# Reshaping an antibody interface against a phage head-tail connector protein

The target was a phage head-tail connector protein from Bacillota, possibly a single domain of it.

Target sequence: MLSLDTVKEFLRIDHNEEDGYLSVLLLLAKELCENYLRISPLDDEKECIRQAQLLVISHFYERRDGTPVPSAVYRLLDAYRNEVF

Starting antibody Fv: VH: QVQLVQSGAEVKKPGSSVKVSCKASGGHARYYSIGWVRQAPGQGLEWVGSVDRDNGETNYARKFQGRVTITADKSSNIAYMELTSLRFEDTAVYYCARHPGTVKVPGRPYVGFQMEVWGQGTTVTVSS VL: QSALTQPPSASGSPGQSVTISCTGTYNDVRFRYSVSWYQQHAGKVPKLMIFEVNLRPSGVPDRFSGSKSGNTASLTVSGLQAEDEADYYCSSELGDSYTSVFGGGTKLTVL

A model of the two together, with the target as the first chain:
């Protein structure tokens, strides 16, 4: 599982005030990637999977209005899919 | 460290209005909402509504629609709850609490309703 | 009445486990995915114990755990201690309205 510390480093967060919210975003990112790949659990050691999750988390952290996640998320997941499947 | 400090106790007559303030101080979070929860003497918690501190978007419990107005002043970090046409049953402690806010997520209900930090409460007494 | 039903009371002896239920009512058989639990000692403000069904905020001991099955969420308090005596409330969103609701509360007594 992607760690909370890794998420906070990626977002440049140096406090603990949002740890609860970031934990929820972690769950959402994991679910989004698992549903797209139709895999559970995710291969969290694969860098494209880790980066896809970080991009999802960053997106929802900054945008609260329902804007779709960036297409780069799906490009990363497709790269994983093409190598494994 | 985020703290929520509420305005002092109020004694009001039936038919009047009350406006309770909630000042958020400290903290680094960019986005959050202030929710309002009341508790009548000897009773449970009752959700009243919330306001997104950044964009002013509000949500109210159906029971309070038409009688409650919740606002936020982004520049001062103060949220307000105004309740009108007061009745004896509105006698309660009114809490403000901070939650992460409403985040729209495709394919899922919104998230962020957990109330992580609570104010000290404001006692409102409706008495003739 | 609340859309979330809790038993009015629960009890256990020190060291035992107790489970408090929270059930959606009427035809809302698919309980919302985001369930929180709050503890309130007499005369005190509520404290968040569990959110998102089973996540614990920092500082909440791991003897507090949450789960959900169908339209019923559960809070389990293991290794029961005297200070766990309090009122416990569940909370979730009400339908698709972007509003929240609390259960009626459960008074937990430590015998």

The site was a helical surface whose hydrophobic middle (Tyr21, Val24, Leu27, Leu28 and Phe60) was bordered by charged residues, including Glu17, Glu31 and Arg64. Antibody residues are marked heavy or light, and unmarked residues belong to the target. Numbering runs sequentially along each chain and follows no antibody scheme. All structures and outcomes came from computational prediction, and none was measured in an experiment.

## The Glu17–Val24 stretch and the heavy-chain loops

Trial 1 applied heavy E116M + light E52T to the starting antibody. Heavy Glu116 had grazed Glu17, Gly20 and Tyr21, while light Glu52 had rested against Val24. The predicted effect was positive, and this became the working design. Light Thr52 packed against Ser23 and hydrogen-bonded to it, while heavy Met116 lay loosely along Asn16, Glu17, Asp19 and Gly20. Heavy Gln114 also bonded to Ser23, and light Phe51 reached Asp19. Removing two negative charges near an acidic stretch probably helped, although their shares could not be separated.

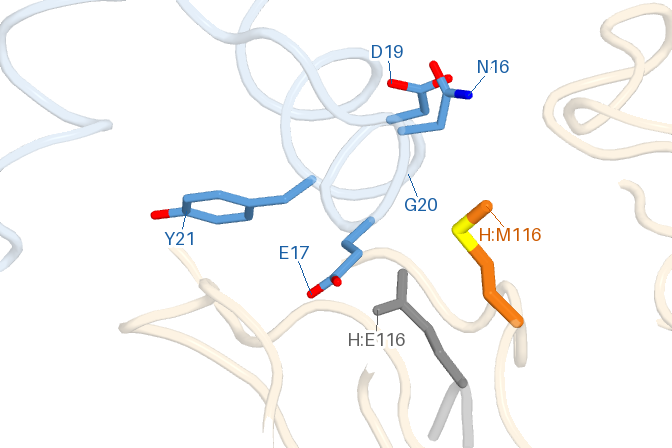
Heavy E116M is shown near Glu17, Asp19, Gly20 and Tyr21, with the old side chain gray, the new one orange and target residues blue. The close-ups each come from a single predicted structure, whose polar contacts are dashed; the text counts only contacts that most of the models share.

Trial 2 combined heavy G27K + P100A + Y110N. Heavy Gly27 had brushed Glu17, and heavy Pro100 had sat against Gly20, Tyr21 and Val24. Heavy Tyr110 had covered Leu27, Leu28 and Glu31, hydrogen-bonding to the last. The calculation strongly disfavored the set. No reliable binding arrangement emerged, so new contacts could not be read, but losing two rings from the helical surface was a plausible cause.

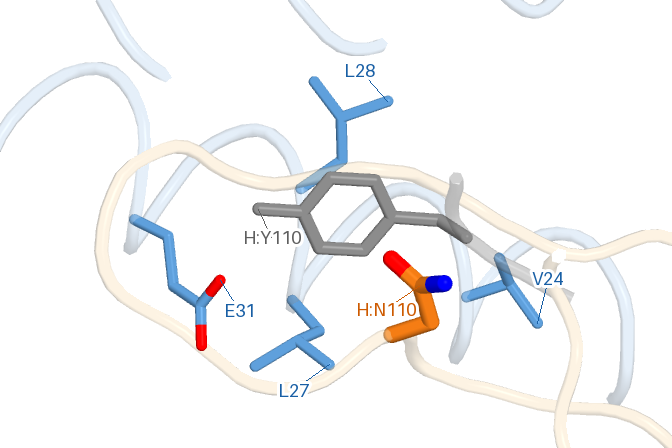
Heavy Y110N is overlaid on the earlier design's pose beside Val24, Leu27, Leu28 and Glu31.

In trial 3, heavy A29K + M116L replaced an alanine that lay against Glu18 and the methionine that skimmed the Asn16–Gly20 stretch. Predicted affinity was lower, and the pair was dropped. Neither new residue held a steady contact, and heavy Arg30 exchanged its hydrogen bond to the Glu62 backbone for packing against Tyr61. Lysine formed no salt bridge with Glu18, suggesting that a nearby opposite charge was not enough.

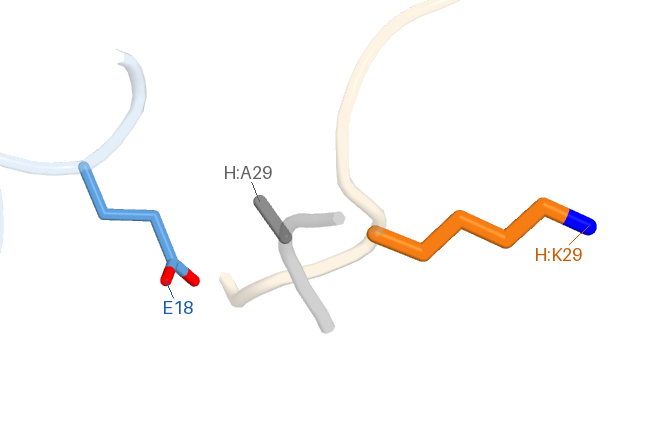
Heavy A29K is shown next to Glu18.

## The hydrophobic middle and its borders

Trial 4 tested heavy V103I + V111L. Heavy Val103 had nestled among Tyr21, Leu28 and Phe60, whereas heavy Val111 had only just reached Val24. The predicted effect was neutral, so the working design stood. Heavy Ile103 packed against Tyr21 and Leu25, heavy Leu111 remained marginal, and light Phe51 gained Ser23. The extra carbons seemed to redistribute packing without improving it.

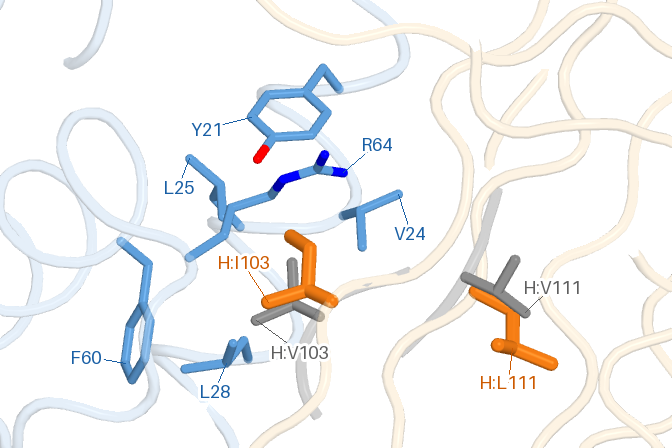
Heavy V103I + V111L is shown among Tyr21, Val24, Leu25, Leu28 and Phe60.

Trial 5 paired heavy R98H + light F51L. At this stage heavy Arg98 touched Glu17 only faintly, and light Phe51, a framework residue, lay over Asp19 and Gly20. The pair was expected to reduce affinity and was not kept. Heavy His98 had no stable partner, and light Leu51 merely grazed Asp19, Gly20 and Ser23. Backbone hydrogen bonds appeared elsewhere, but heavy Tyr31 lost Tyr21, heavy Val103 lost Leu28 and heavy Arg30 lost its bond to Glu62. Leucine may have covered the exposed backbone at Gly20 less well than a flat ring.

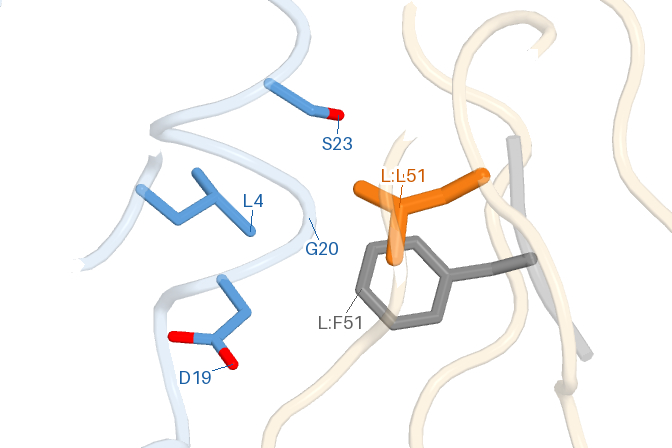
Light F51L is shown with Leu4, Asp19, Gly20 and Ser23.

Trial 6 introduced heavy G101I + heavy G107F + light Y33L. Heavy Gly101 had brushed Tyr21 and Arg64, heavy Gly107 had lacked a steady contact, and light Tyr33 had leaned on Leu27. The calculation favored the set, and all three changes entered the working design. Heavy Ile101 packed against Tyr21 and Arg64, and heavy Phe107 reached Leu32, while light Leu33 let go of the target. Heavy Met116 and light Phe51 gained packing, although heavy Tyr31 lost Tyr21 and heavy Thr102 lost a backbone hydrogen bond to Arg64. Burying hydrophobic side chains where glycines had offered none likely outweighed the losses.

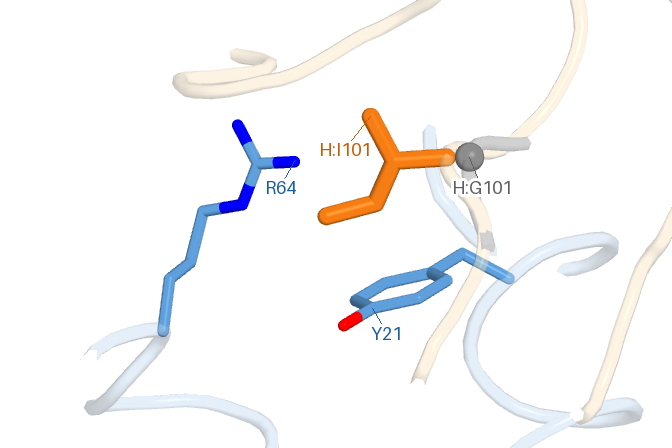
Heavy G101I is shown beside Tyr21 and Arg64.

## Around Arg64, Tyr21 and Phe60

In trial 7, heavy D52E + P100A altered an aspartate that formed a salt bridge with Arg64 and the proline that rested on Gly20 and Tyr21. The predicted effect was strongly negative. The antibody could not be placed with confidence. Glutamate preserved the charge but may have been too long for the bridge, or alanine may have loosened a loop that proline had stiffened.

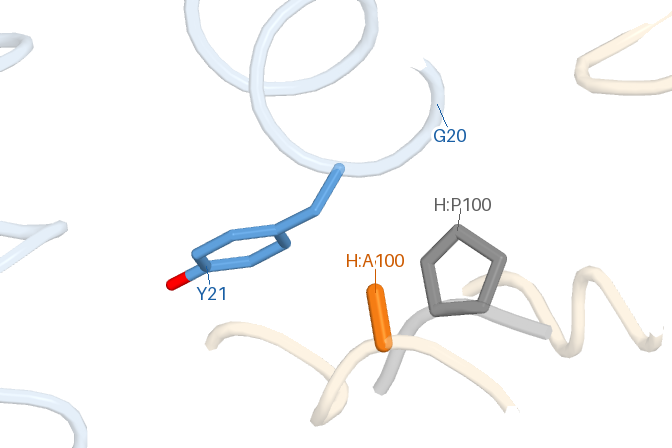
Heavy P100A is shown with Gly20 and Tyr21.

Trial 8 made heavy I101L + heavy Y110D + light F51Y. Heavy Ile101 had contacted Tyr21 and Arg64, heavy Tyr110 had spanned Leu27, Leu28 and Glu31, and light Phe51 had covered Leu4, Asp19, Gly20 and Ser23. Predicted affinity was far lower, with no trustworthy complex to inspect. An aspartate beside two leucines and the acidic Glu31 was the clearest chemical mismatch, though either other change could have contributed.

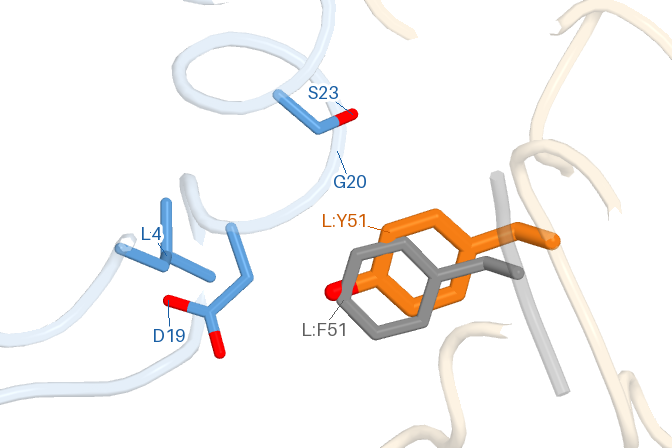
Light F51Y is shown among Leu4, Asp19, Gly20 and Ser23.

Trial 9 involved heavy T102D + V105W, at a threonine that skimmed Arg64 and a valine that pressed against Phe60. The pair was strongly disfavored by the calculation, and its placement was uncertain. Tryptophan may have been too bulky beside Phe60, or aspartate may have disturbed the loop despite the arginine nearby.

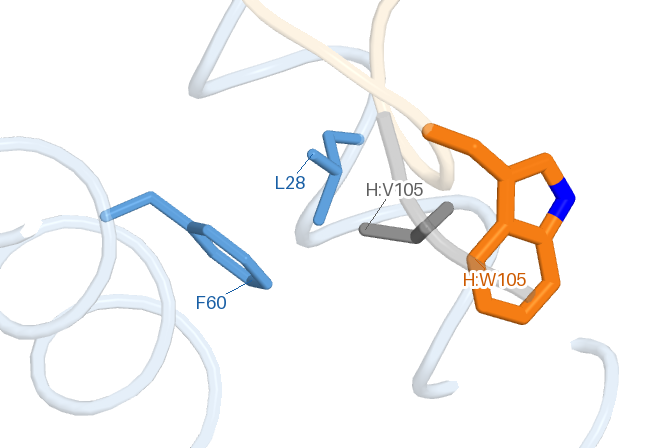
Heavy V105W is superimposed on the earlier design's pose near Leu28 and Phe60.

## From Glu17 along the helix to Leu27

Trial 10 brought together heavy R98N + Y110D. Heavy Arg98 by now formed a salt bridge with Glu17, and heavy Tyr110 still lay over Leu27 and Leu28 while bonding to Glu31. These changes were expected to reduce affinity sharply. No dependable structure resulted, but giving up a salt bridge while setting an acid beside Glu31 could have weakened both ends of the modelled interface.

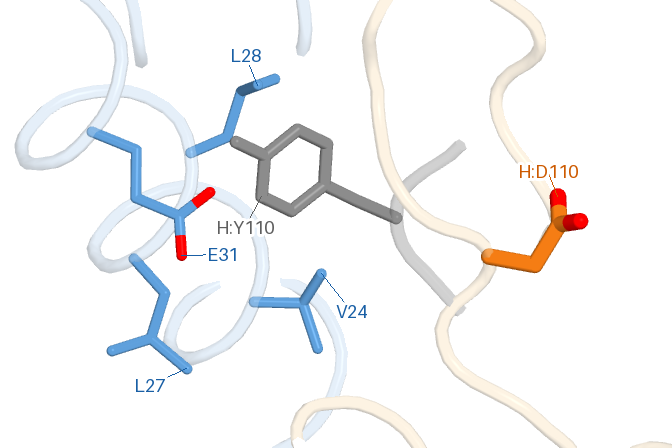
Heavy Y110D is shown with Val24, Leu27, Leu28 and Glu31.

In trial 11, heavy R98Y + G112D replaced the same Glu17 partner and a glycine just within reach of Val24. The predicted effect was large and negative, and the binding geometry was unresolved. Tyrosine could not supply arginine's charge, and aspartate probably fitted poorly near the nonpolar Val24.

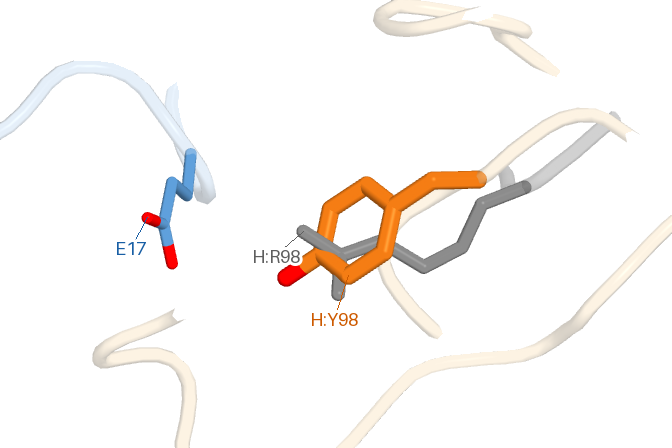
Heavy R98Y is shown beside Glu17.

Trial 12 tested light S34N + F51A. The serine had grazed Leu27, and the phenylalanine had packed against Leu4, Asp19, Gly20 and Ser23. Predicted affinity was lower, leaving the trial 6 design in place. Light Asn34 still grazed Leu27, but light Ala51 kept only a faint contact with Ser23. Neighboring contacts shifted both ways: light Ser58 gained a hydrogen bond to Lys8, for example, while light Thr52 lost its packing against Ser23. The missing ring was the likelier cause.

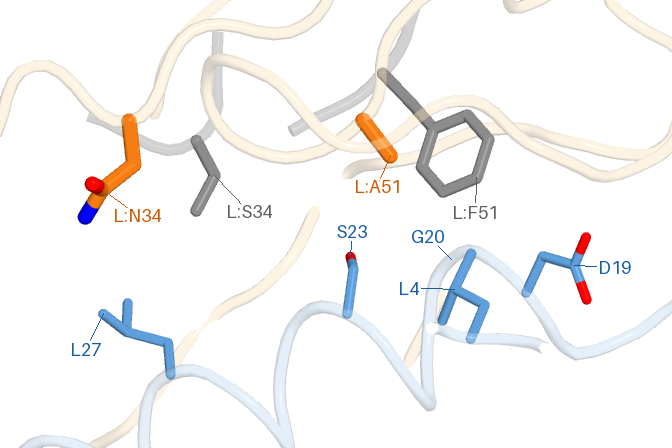
Light S34N + F51A is shown with Leu4, Asp19, Gly20, Ser23 and Leu27.

## The Glu31 and Arg64 flanks

Trial 13 combined heavy D52E + Y110T, at the aspartate paired with Arg64 and the tyrosine over Leu27, Leu28 and Glu31. The calculation strongly disfavored them and gave no convincing arrangement. Threonine retained a hydroxyl but probably could not replace the ring's broad surface. The longer acid at heavy position 52 also remained a suspect.

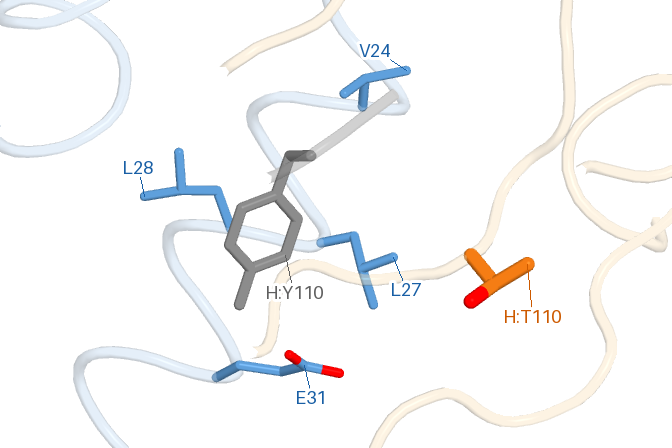
Heavy Y110T is laid onto the earlier design's pose beside Val24, Leu27, Leu28 and Glu31.

Trial 14 made heavy Y110F + light G95S. Heavy Tyr110 had the same packing and hydrogen bond to Glu31 as before, while light Gly95 had no lasting target contact. Predicted affinity was higher, and both changes joined the working design. Heavy Phe110 kept Leu27, Leu28 and Glu31 without the hydrogen bond, and heavy Phe107 gained packing against Glu31. The ring therefore seemed to matter more than the hydroxyl, whose bond may not have repaid the cost of shedding water. Light Ser95 made no steady contact, so any contribution from it went unexplained.

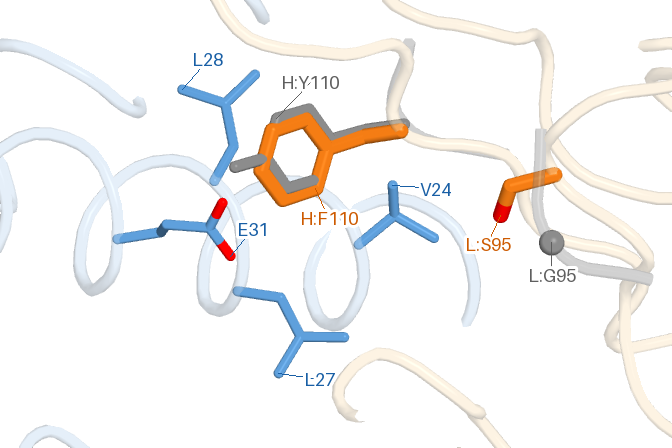
Heavy Y110F + light G95S is shown with Val24, Leu27, Leu28 and Glu31.

In trial 15, heavy R30K + F107L changed an arginine that brushed Glu18 and Glu62 and the ring that lay against Glu31 and Leu32. The predicted effect was negative, and neither was retained. Heavy Lys30 only grazed Glu18, and heavy Leu107 held no steady contact, although heavy Gln114 gained a hydrogen bond to Ser23. Leucine probably lacked the reach of phenylalanine at this edge.

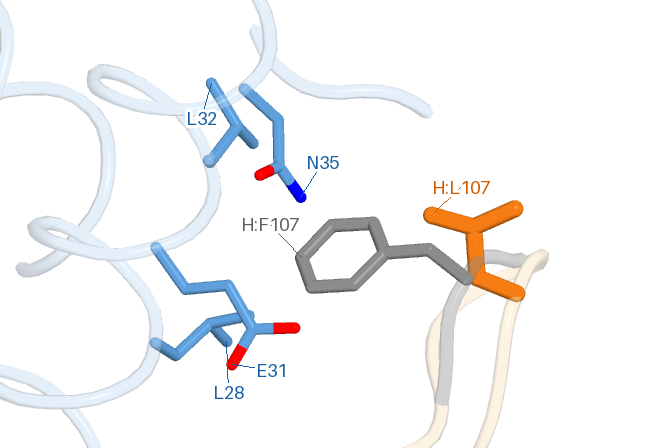
Heavy F107L is shown near Leu28, Glu31, Leu32 and Asn35.

Trial 16 applied heavy I101A + F110Y. The isoleucine had packed against Tyr21 and Arg64, and the phenylalanine against Leu27, Leu28 and Glu31. The pair was disfavored by the calculation and set aside. Heavy Tyr110 recovered its hydrogen bond to Glu31, but heavy Ala101 scarcely reached its partners. The salt bridge from heavy Asp54 to Arg64 disappeared, as did the packing of heavy Phe107 against Glu31 and light Thr52 against Leu27. Both the smaller side chain and the restored hydroxyl may have played a part.

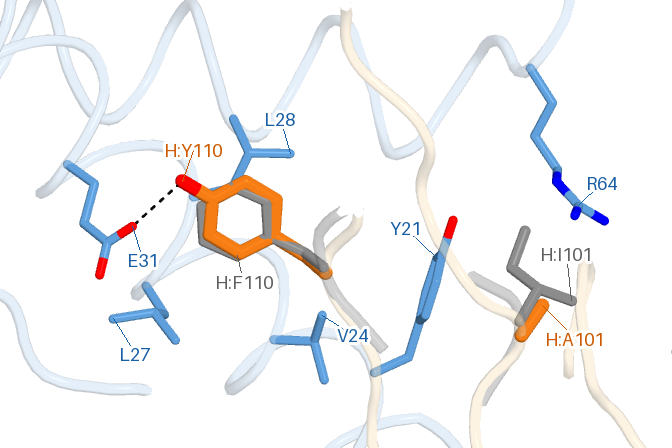
Heavy I101A + F110Y is shown with Tyr21, Val24, Leu27, Leu28, Glu31 and Arg64.

## The whole interface

The best design came from trial 14, and its predicted affinity was far higher than that of the start. It carried heavy G101I + G107F + Y110F + E116M and light Y33L + E52T + G95S.

Final design: VH: QVQLVQSGAEVKKPGSSVKVSCKASGGHARYYSIGWVRQAPGQGLEWVGSVDRDNGETNYARKFQGRVTITADKSSNIAYMELTSLRFEDTAVYYCARHPITVKVPFRPFVGFQMMVWGQGTTVTVSS VL: QSALTQPPSASGSPGQSVTISCTGTYNDVRFRLSVSWYQQHAGKVPKLMIFTVNLRPSGVPDRFSGSKSGNTASLTVSGLQAEDEADYYCSSELSDSYTSVFGGGTKLTVL

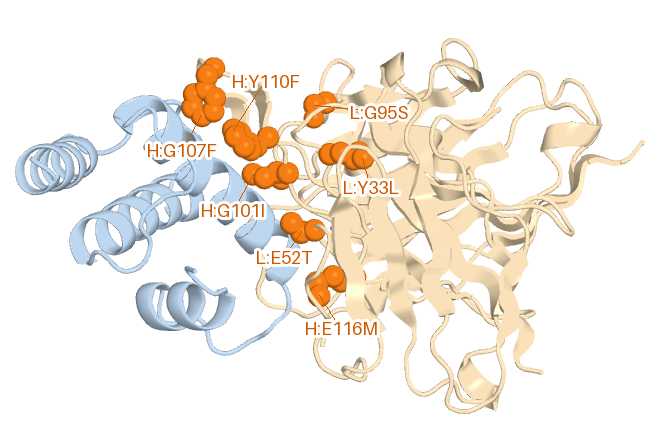
The final complex is shown with the target pale blue, the antibody pale orange and side chains that differ from the start as orange spheres.

In the confidently modelled final complex, heavy CDR3 carried most of the packing. The predictions favored compact hydrophobic residues around Tyr21, Leu28 and Phe60, supplied by heavy Pro100, Ile101, Val103 and Val105. They favored phenylalanine at heavy 110 over Leu27 and Leu28, at heavy 107 beside Leu32, and at light 51 over Asp19 and Gly20.

Around this core, the favored design matched the target's charges: heavy Arg98 met Glu17, heavy Asp52 and Asp54 met Arg64, and heavy Arg108 and light Arg32 met Glu31. Uncharged residues were preferred to glutamates at light 52, where threonine bonded to Ser23, and at heavy 116, where methionine lay against Asp19.

The predictions disfavored variants that traded the rings at heavy 107, heavy 110 or light 51 for smaller or polar side chains, added acids to heavy CDR3, put tryptophan at heavy 105, or replaced heavy Asp52, Arg98 or Pro100. Because every trial combined changes, these position-by-position preferences remained inferences. Overall, the predictions favored close-fitting nonpolar cover across the helices, with complementary charges at the rim.